Side-chain changes in an antibody Fv against a Mesorhizobium DUF2285 protein

The starting design was an antibody Fv modelled against a DUF2285 domain-containing protein from Mesorhizobium sp. Every structure and binding effect described here was predicted by computation, not measured.

Target sequence: MEDEDWIDNEAPELAGVTPYDVAHFPTYVVLLMAQDKGIDWRKVARATLNIDPERQPERARRVWASHLARARWLATSGCDRLRSDLLQ

Starting design: VH: QVQLVQSGAEVRKPGASVTVSCKTSGYTVTKLNIVWVRQAPGQGLEWMGVITLKNGFTYFAQKFKGRVTLTRDTSTSTVFMELSSLRSDDTAIYYCARQYFFKYRGRTVSYLDFWGQGTLVTVSS VL: DIVMTQSPLSLPVTPGEAASISCRSSQSVQDSKGTSLLDWYLQKPGQSPQLLIYLASKRYTGVPHRFSGSGSGTEFTLKISRVEAEDVGVYYCMQSVQFPTFGQGTKVEIK

Modelled complex:
């Protein structure tokens, strides 16, 4: 129940760090590291986002893409903590 | 019932550090953060920072960045706020508050529904 | 940072009168669905703050119906239809579309 409802279908698009972002920093870190290692987005959606890409392919892709984009924004301009974790 | 209980009042000299604890009890959901807010004498509320209970990730108001540290001990459901390099204008009541998350119209939103009793920190020469 | 500006800063009232408190933000506090992430808190004398209104207009559990919130985007109002003695204290608006910031507070007191 809580794990299924925890992730929104789209990440925030706001210019500042949100409470949702803070709560999802670990997810953002994993998304960025997985992308850097070339891990298949379907595996990431299943393992990290808890979305079955075969049952919900459109949702899985939308959630993965939007949160990855948000994580990139945070890592480059939005959050020193996230940027620090990724550069190590 | 959810309850946040803070440690007792502290007195410090300028340049020292102080740590305030905030213990949570009662029913606690996994979708929450602990927020720290302070209130100088006769002044308004000032947000300082936030820590996630699940992972220990933190985010701070720019004013406090570099001087505030938030940590947690999951075994005791306790969060700790340390403020270093204290100045006399850090004299304030420090509150912890629960930031609770819920879904509204497909988006996760939050509010601060439970607050600790406050901890007076006095910084004087 | 989003600056929250309240007016008036002091509001003496006679019991039974209506009271109105304004809160203005330096930028929109709406999310992408048009929901305003604006809360109101009351700090009674000697107490911790308590949540009154969330999402601009929704009353938190147990909050009397004489409290109502309205507004969207950058301008918000808290109204108390008939002020009671227990309503004295300092009222704060707070946005949570980003890391939280509070207004300066509005002190409501019986005159």
């Amino acid at each position: 129940m809580e794990d299924e409802d925890w992730i929104d279908n789209e990440a925030p698009e706001l210019a500042g760090v949100t409470p949702y972002d803070v709560a999802h920093f670990p997810t953002y870190v994993v998304l960025l590291m997985a992308q850097d290692k070339g891990i298949d987005w379907r595996k990431v959606a299943r393992a990290t986002l808890n979305i079955d890409p075969e049952r919900q392919p459109e949702r899985a892709r939308r959630v993965w893409a939007s949160h990855l984009a948000r994580a990139r924004w945070l890592a480059t301009s939005g959050c020193d903590r996230l940027r620090s974790d990724l550069l190590q | 019932q959810v309850q946040l209980v803070q440690s007792g009042a502290e007195v410090r000299k300028p340049g020292a550090s102080v740590t305030v604890s905030c213990k949570t009890s009662g029913y606690t959901v996994t979708k929450l953060n602990i927020v720290w807010v302070r209130q100088a004498p006769g002044q308004g509320l000032e947000w300082m920072g936030v820590i996630t209970l699940k992972n220990g990730f933190t985010y701070f108001a720019q004013k406090f960045k570099g001087r505030v540290t938030l940590t947690r001990d999951t075994s005791t459901s306790t969060v700790f706020m340390e403020l270093s390099s204290l100045r006399s204008d850090d004299t304030a009541i420090y509150y912890c508050a629960r930031q609770y998350f819920f879904k509204y119209r497909g988006r996760t939103v939050s509010y601060l529904d439970f607050w600790g009793q406050g901890t007076l920190v006095t910084v004087s020469s | 940072d989003i600056v929250m500006t309240q007016s008036p800063l002091s509001l003496p009232v006679t019991p039974g009168e209506a009271a109105s408190i304004s809160c203005r933000s330096s930028q929109s506090v709406q999310d992408s669905k048009g929901t305003s992430l604006l809360d109101w808190y009351l700090q009674k004398p000697g107490q911790s703050p308590q949540l009154l209104i969330y999402l601009a207009s929704k009353r938190y559990t147990g909050v009397p119906h004489r409290f109502s919130g309205s507004g969207s985007g950058t301008e918000f109002t808290l109204k108390i239809s008939r002020v009671e003695a227990e309503d004295v204290g300092v009222y704060y608006c707070m946005q949570s579309v980003q890391f939280p910031t509070f207004g300066q507070g509005t002190k409501v007191e019986i005159k």

Numbering runs sequentially along each chain. HC and LC mark the antibody's heavy and light chains, and residues without either label belong to the target.

The Fv sat across the target's acidic N-terminal loop and the helical surface beside it. In CDR-H2, HC Phe57 and HC Tyr59 covered a hydrophobic patch including Val22, Phe25 and Pro26. From CDR-H3, HC Phe101 lay against Trp6, Pro19 and Ala23, while HC Lys103 and HC Arg107 formed salt bridges with Asp8 and Glu10. CDR-L3 ran along the loop from Leu14 to Val17. Each new design was compared with the parent, meaning the best design up to that point.

The first design combined HC F57D, F101G and T108S. HC Phe57 had rested on Phe25 and Pro26, HC Phe101 on Trp6, Pro19 and Ala23, and HC Thr108 had hydrogen-bonded to Asp8 and touched Tyr20. The design scored far below the parent and yielded no reliable pose. Removing two aromatic rings and placing a charge against a hydrophobic patch probably cost too much, though the changes could not be separated.

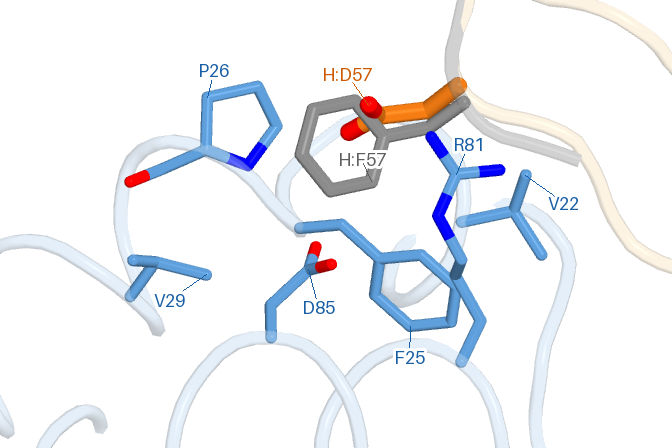
HC F57D laid onto the parent's pose near target Val22, Phe25 and Pro26, with the old side chain gray, the new one orange and target residues blue. The close-ups each come from a single predicted structure, whose polar contacts are dashed; some don't hold up in repeat predictions, and the text doesn't count them.

LC Q98M replaced a glutamine that lay against Gly16. The calculation rated it level with the parent, which was kept. Methionine reached Leu14 as well as Gly16, but the extra nonpolar contact apparently added little.

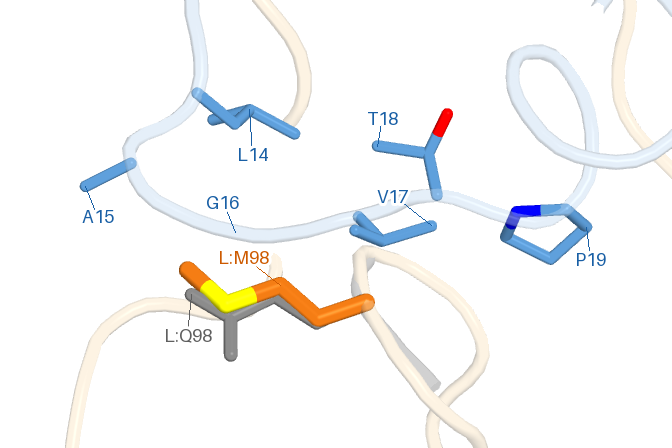
LC Q98M beside target Leu14, Gly16 and Val17.

Next came HC K54L, Y59Q and S110E with LC F99Y. HC Lys54 had grazed Asp3 and HC Ser110 had grazed Pro19; HC Tyr59 had covered Val17, Val22 and Cys79, and LC Phe99 had shared a backbone hydrogen bond with Val17. This set was strongly disfavored by the calculation, and no dependable pose emerged. Loss of the tyrosine's ring was a plausible cause, as was the shift toward negative charge against an acidic target.

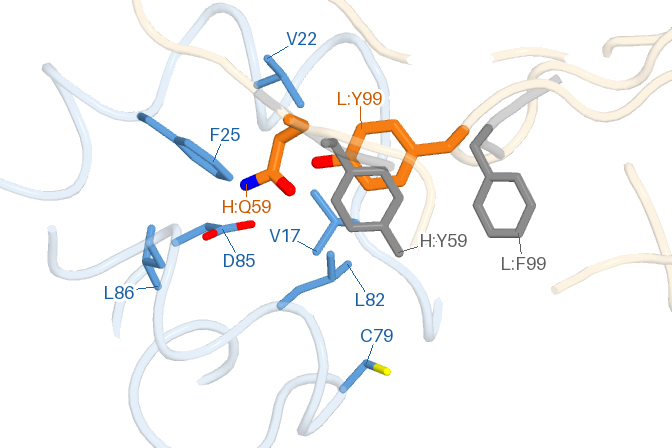
HC Y59Q and LC F99Y with target Val17, Val22, Phe25 and Cys79.

HC R107H changed the arginine that made both a salt bridge to Glu10 and a hydrogen bond to its backbone. Predicted binding was essentially unchanged, and the parent stayed. Histidine only brushed Asp8, and HC Lys103 lost its contacts with Asp5. The Glu10 salt bridge therefore seemed dispensable, perhaps because water competes well for exposed charges.

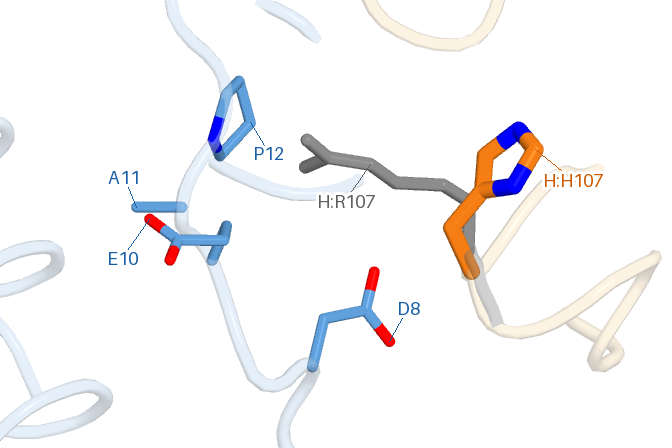
HC R107H near target Asp8, Glu10 and Ala11.

HC Y104R altered a CDR-H3 tyrosine with no consistent target contact. It underperformed the parent in silico and could not be placed with confidence. Contacts did not explain this; the tyrosine may have supported the loop's shape.

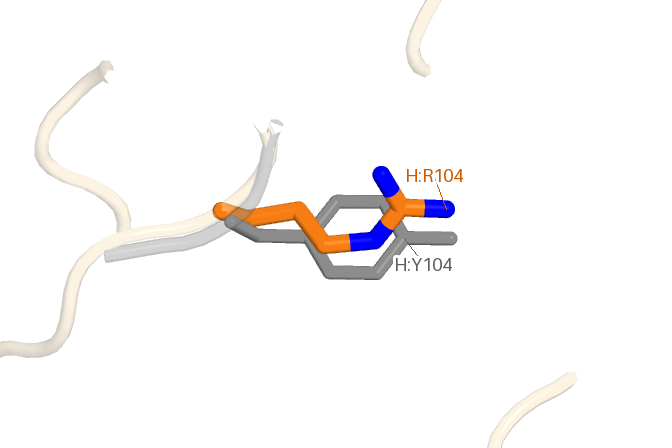
HC Y104R laid onto the parent's pose, with no target residue close enough to draw.

The following design joined HC N33H, T52L and Q99E to LC Q98M. HC Asn33 had lightly touched Pro19, Val22 and Ala23, while HC Thr52 had met Val22, HC Gln99 Pro19, and LC Gln98 Gly16. The modelled interface improved, and this became the parent. HC His33 now pressed on Trp6 and Ala23, HC Leu52 on Ala23, and LC Met98 on Leu14, while HC Glu99 only skimmed Pro19. Contacts from HC Asn55 to Pro26, HC Lys103 to Asp5 and LC Val97 to Leu14 fell away. Larger side chains around the small Ala23 may have filled space better. LC Q98M had been neutral alone, which pointed toward the HC changes without singling one out.

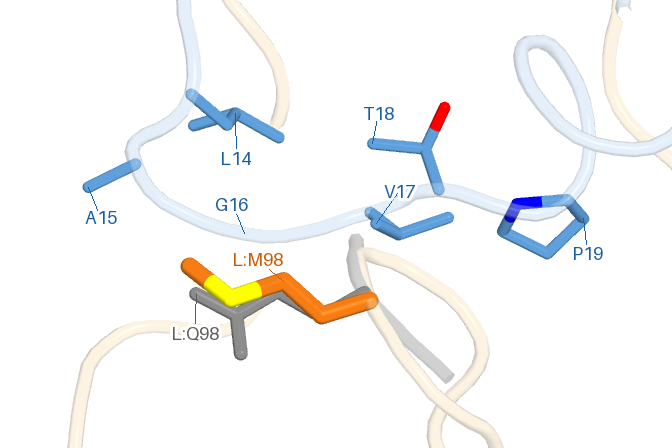
LC Q98M along the target loop from Leu14 to Pro19.

HC T108S was then tried by itself. The threonine had hydrogen-bonded to Asp8 and the Trp6 backbone, and leaned on Tyr20. Serine scored above the parent and was carried forward. It kept the Asp8 bonds and Tyr20 contact but not the Trp6 bond. Elsewhere, HC Arg107 gained a hydrogen bond to the Ala11 backbone and HC Tyr59 left Val17. Dropping the methyl while keeping the hydroxyl may have let the loop settle. The result also suggested that the aromatic losses had been the trouble in the first design.

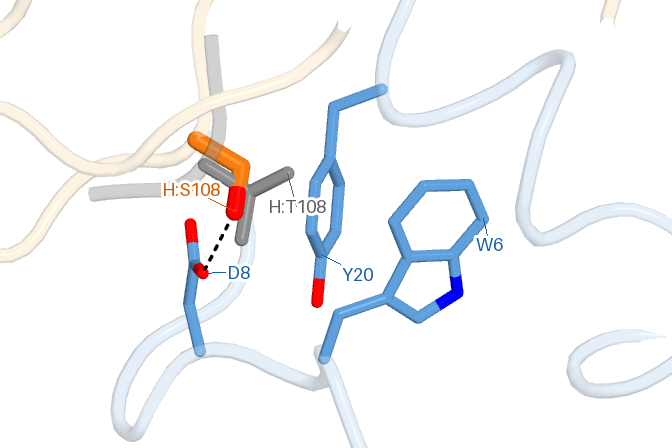
HC T108S with target Trp6, Asp8 and Tyr20.

LC L37V shortened a CDR-L1 residue that had no stable contact with the target. The calculation favored it, so it joined the parent. Valine made no steady contact either, but HC Ser108 gained packing on Trp6 as HC His33 lost it, and LC Met98 rested on Leu14. The effect was presumably indirect, through the seating of neighboring loops.

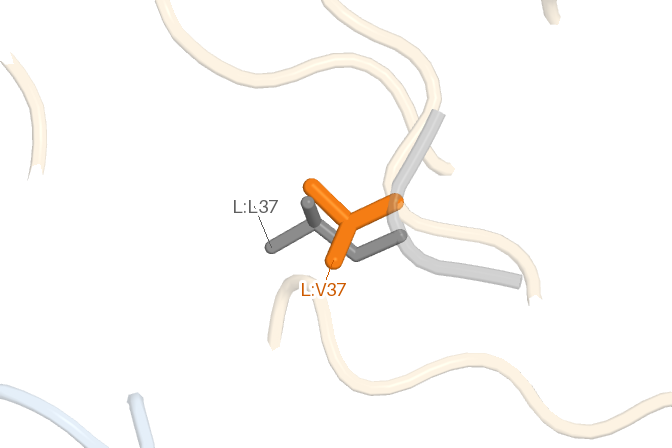
LC L37V, with no target residue within drawing range.

HC F101I, G106K and S108P all fell in CDR-H3. HC Phe101 had made a backbone hydrogen bond with Met1 and nestled among Trp6, Pro19, Tyr20 and Ala23. HC Gly106 had grazed Asp8, and HC Ser108 had bonded to Asp8 while touching Trp6 and Tyr20. The modelled interface deteriorated sharply, leaving no trustworthy pose. Proline has neither a hydroxyl nor a backbone NH, isoleucine lacks the ring's broad face, and replacing glycine can strain a turn, so any could have contributed.

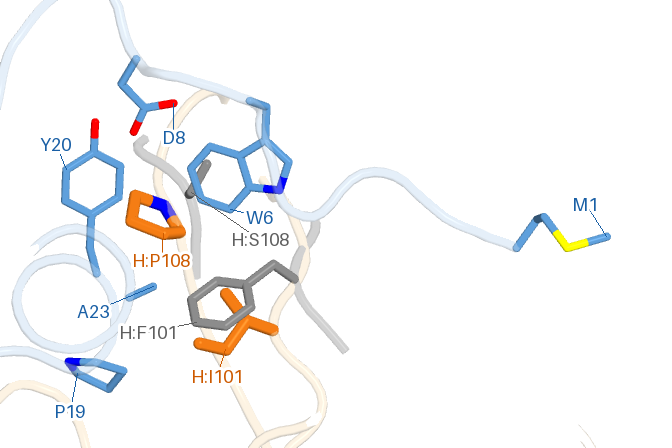
HC F101I and S108P among target Trp6, Asp8, Pro19 and Tyr20.

Another design combined HC F101L and G106K with LC V97E. The two HC residues sat as just described, and LC Val97 had lightly met Leu14, Thr18 and Pro19. It fell far below the parent, again without a credible pose. HC Ser108 was intact this time, so suspicion rested on the lost ring, the lost glycine or the new acid near nonpolar residues.

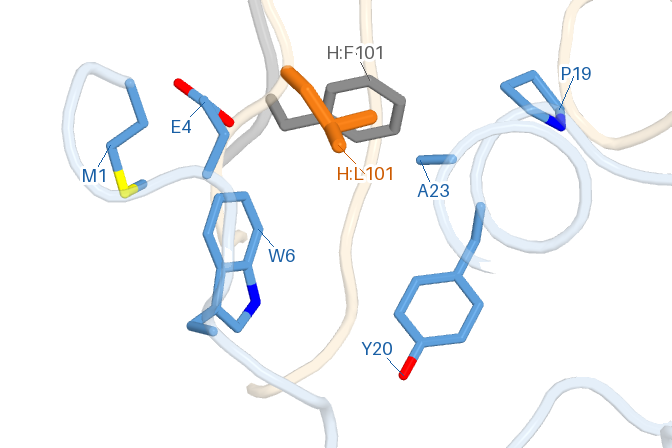
HC F101L facing target Trp6, Pro19, Tyr20 and Ala23.

HC S108G came with LC D31L and F99L. The serine had engaged Trp6, Asp8 and Tyr20, LC Asp31 had no lasting contact, and LC Phe99 had paired its backbone with Val17. Together these were expected to hurt binding badly. HC Gly108 retained only the backbone bond to Asp8, LC Leu31 brushed Leu14, and LC Leu99 preserved the Val17 bond. HC Tyr59 gained Val17 and Cys79, but HC Leu52 lost Ala23 and HC Phe57 lost Pro26. The missing serine side chain was a likely contributor, though it was not isolated.

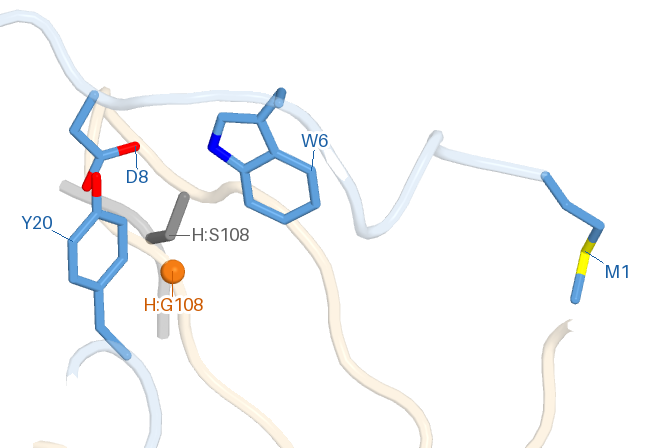
HC S108G near target Trp6, Asp8 and Tyr20.

LC S32N lengthened a serine that had only just reached Glu13. It scored about even with the parent and was not kept. Asparagine lay against Glu13 and hydrogen-bonded to its backbone, a gain perhaps offset by the cost of shedding water.

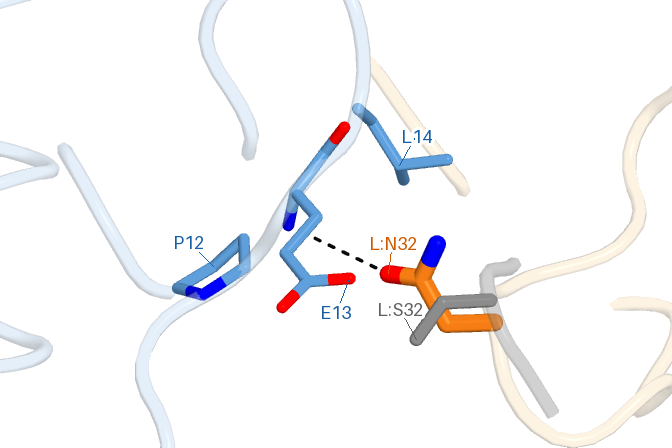
LC S32N beside target Pro12, Glu13 and Leu14.

HC K31L, T58I, E99A and F101V were made together. HC Lys31 had bonded to the Glu2 backbone, the HC Thr58 backbone had bonded to Arg81, HC Glu99 had skimmed Pro19, and HC Phe101 had contacted Met1, Trp6, Pro19, Tyr20 and Ala23. In silico the design underperformed by a wide margin, and its pose was uncertain. Valine was probably too small to replace the ring, and leucine could not reproduce lysine's hydrogen bond.

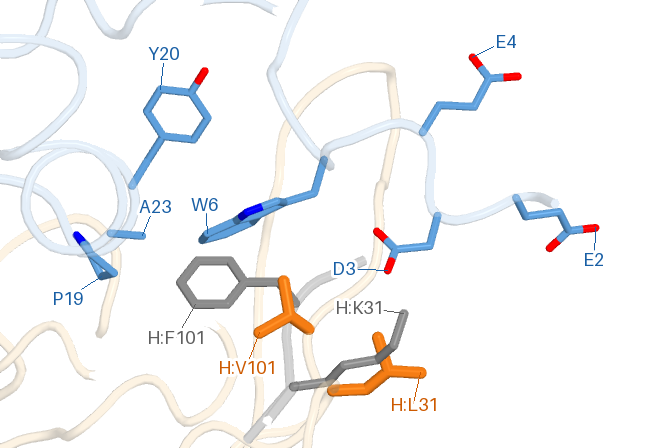
HC F101V and K31L near target Glu2, Trp6, Pro19 and Ala23.

LC D31N, S32N and F99Q followed. LC Asp31 had made no steady contact, LC Ser32 had grazed Glu13, and LC Phe99 had held Val17 through its backbone. The trio outperformed the parent in silico and replaced it. LC Asn31 brushed Leu14, LC Asn32 bonded to the Glu13 backbone and lay on Glu13 and Leu14, and LC Gln99 kept the Val17 bond. HC Tyr59 regained Val17, while HC Arg107 lost its bond to the Glu10 backbone and LC Met98 left Leu14. Since LC S32N had been neutral alone, the gain probably needed at least one companion. Removing a negative charge near the acidic loop was one possible reason.

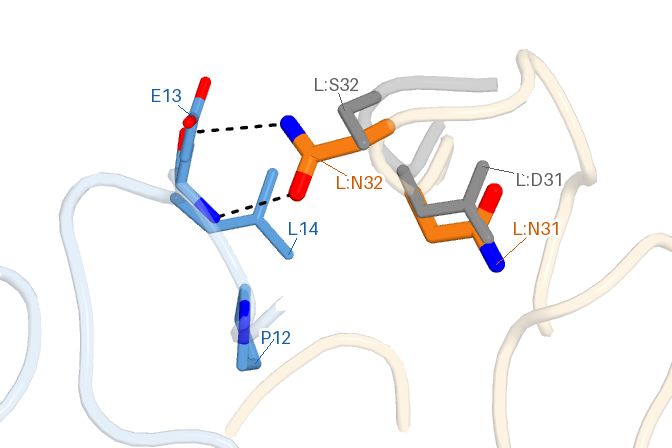
LC S32N and D31N with target Pro12, Glu13 and Leu14.

HC F102V changed a ring that had only glanced off Met1. The calculation showed no clear preference, and the parent was retained. Valine had no steady target contact, while HC Phe101 picked up Tyr20. The ring at HC 102 apparently contributed little.

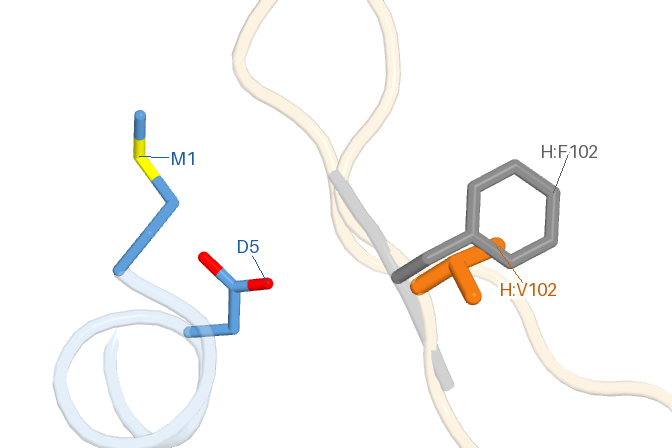
HC F102V near target Met1 and Asp5.

The best design overall carried HC N33H, T52L, Q99E and T108S with LC D31N, S32N, L37V, Q98M and F99Q. It scored far above the starting design, with a confidently predicted interface.

Final design: VH: QVQLVQSGAEVRKPGASVTVSCKTSGYTVTKLHIVWVRQAPGQGLEWMGVILLKNGFTYFAQKFKGRVTLTRDTSTSTVFMELSSLRSDDTAIYYCAREYFFKYRGRSVSYLDFWGQGTLVTVSS VL: DIVMTQSPLSLPVTPGEAASISCRSSQSVQNNKGTSVLDWYLQKPGQSPQLLIYLASKRYTGVPHRFSGSGSGTEFTLKISRVEAEDVGVYYCMQSVMQPTFGQGTKVEIK

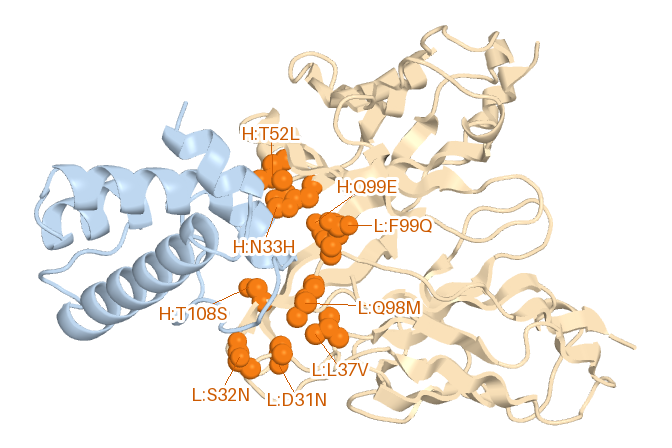
The whole final complex, with the target pale blue, the Fv pale orange and side chains that differ from the start as orange spheres.

For this target, the predictions favored aromatic cover of the hydrophobic surface: HC Phe101 on Trp6 and Pro19, and HC Phe57 and HC Tyr59 around Val22 and Phe25. Every design that replaced one of these fared much worse, though always alongside other changes. HC His33 and HC Leu52, adopted together, supplied packing on Ala23. At HC 108, the calculation preferred a small hydroxyl side chain bonding to Asp8, with serine ahead of threonine.

On the light chain, the favored design had neutral amides at LC 31 and 32 beside Glu13 and Leu14, a smaller valine at LC 37 away from the target, and glutamine at LC 99, whose bond to Val17 came from the backbone. HC 102, HC 107 and LC 98 each tolerated the single substitution tried. The predictions argued against stripping the central rings, putting glycine or proline at HC 108, or trading HC Tyr104 for arginine, and they gave no sign that extra positive charge alone would suit this acidic target.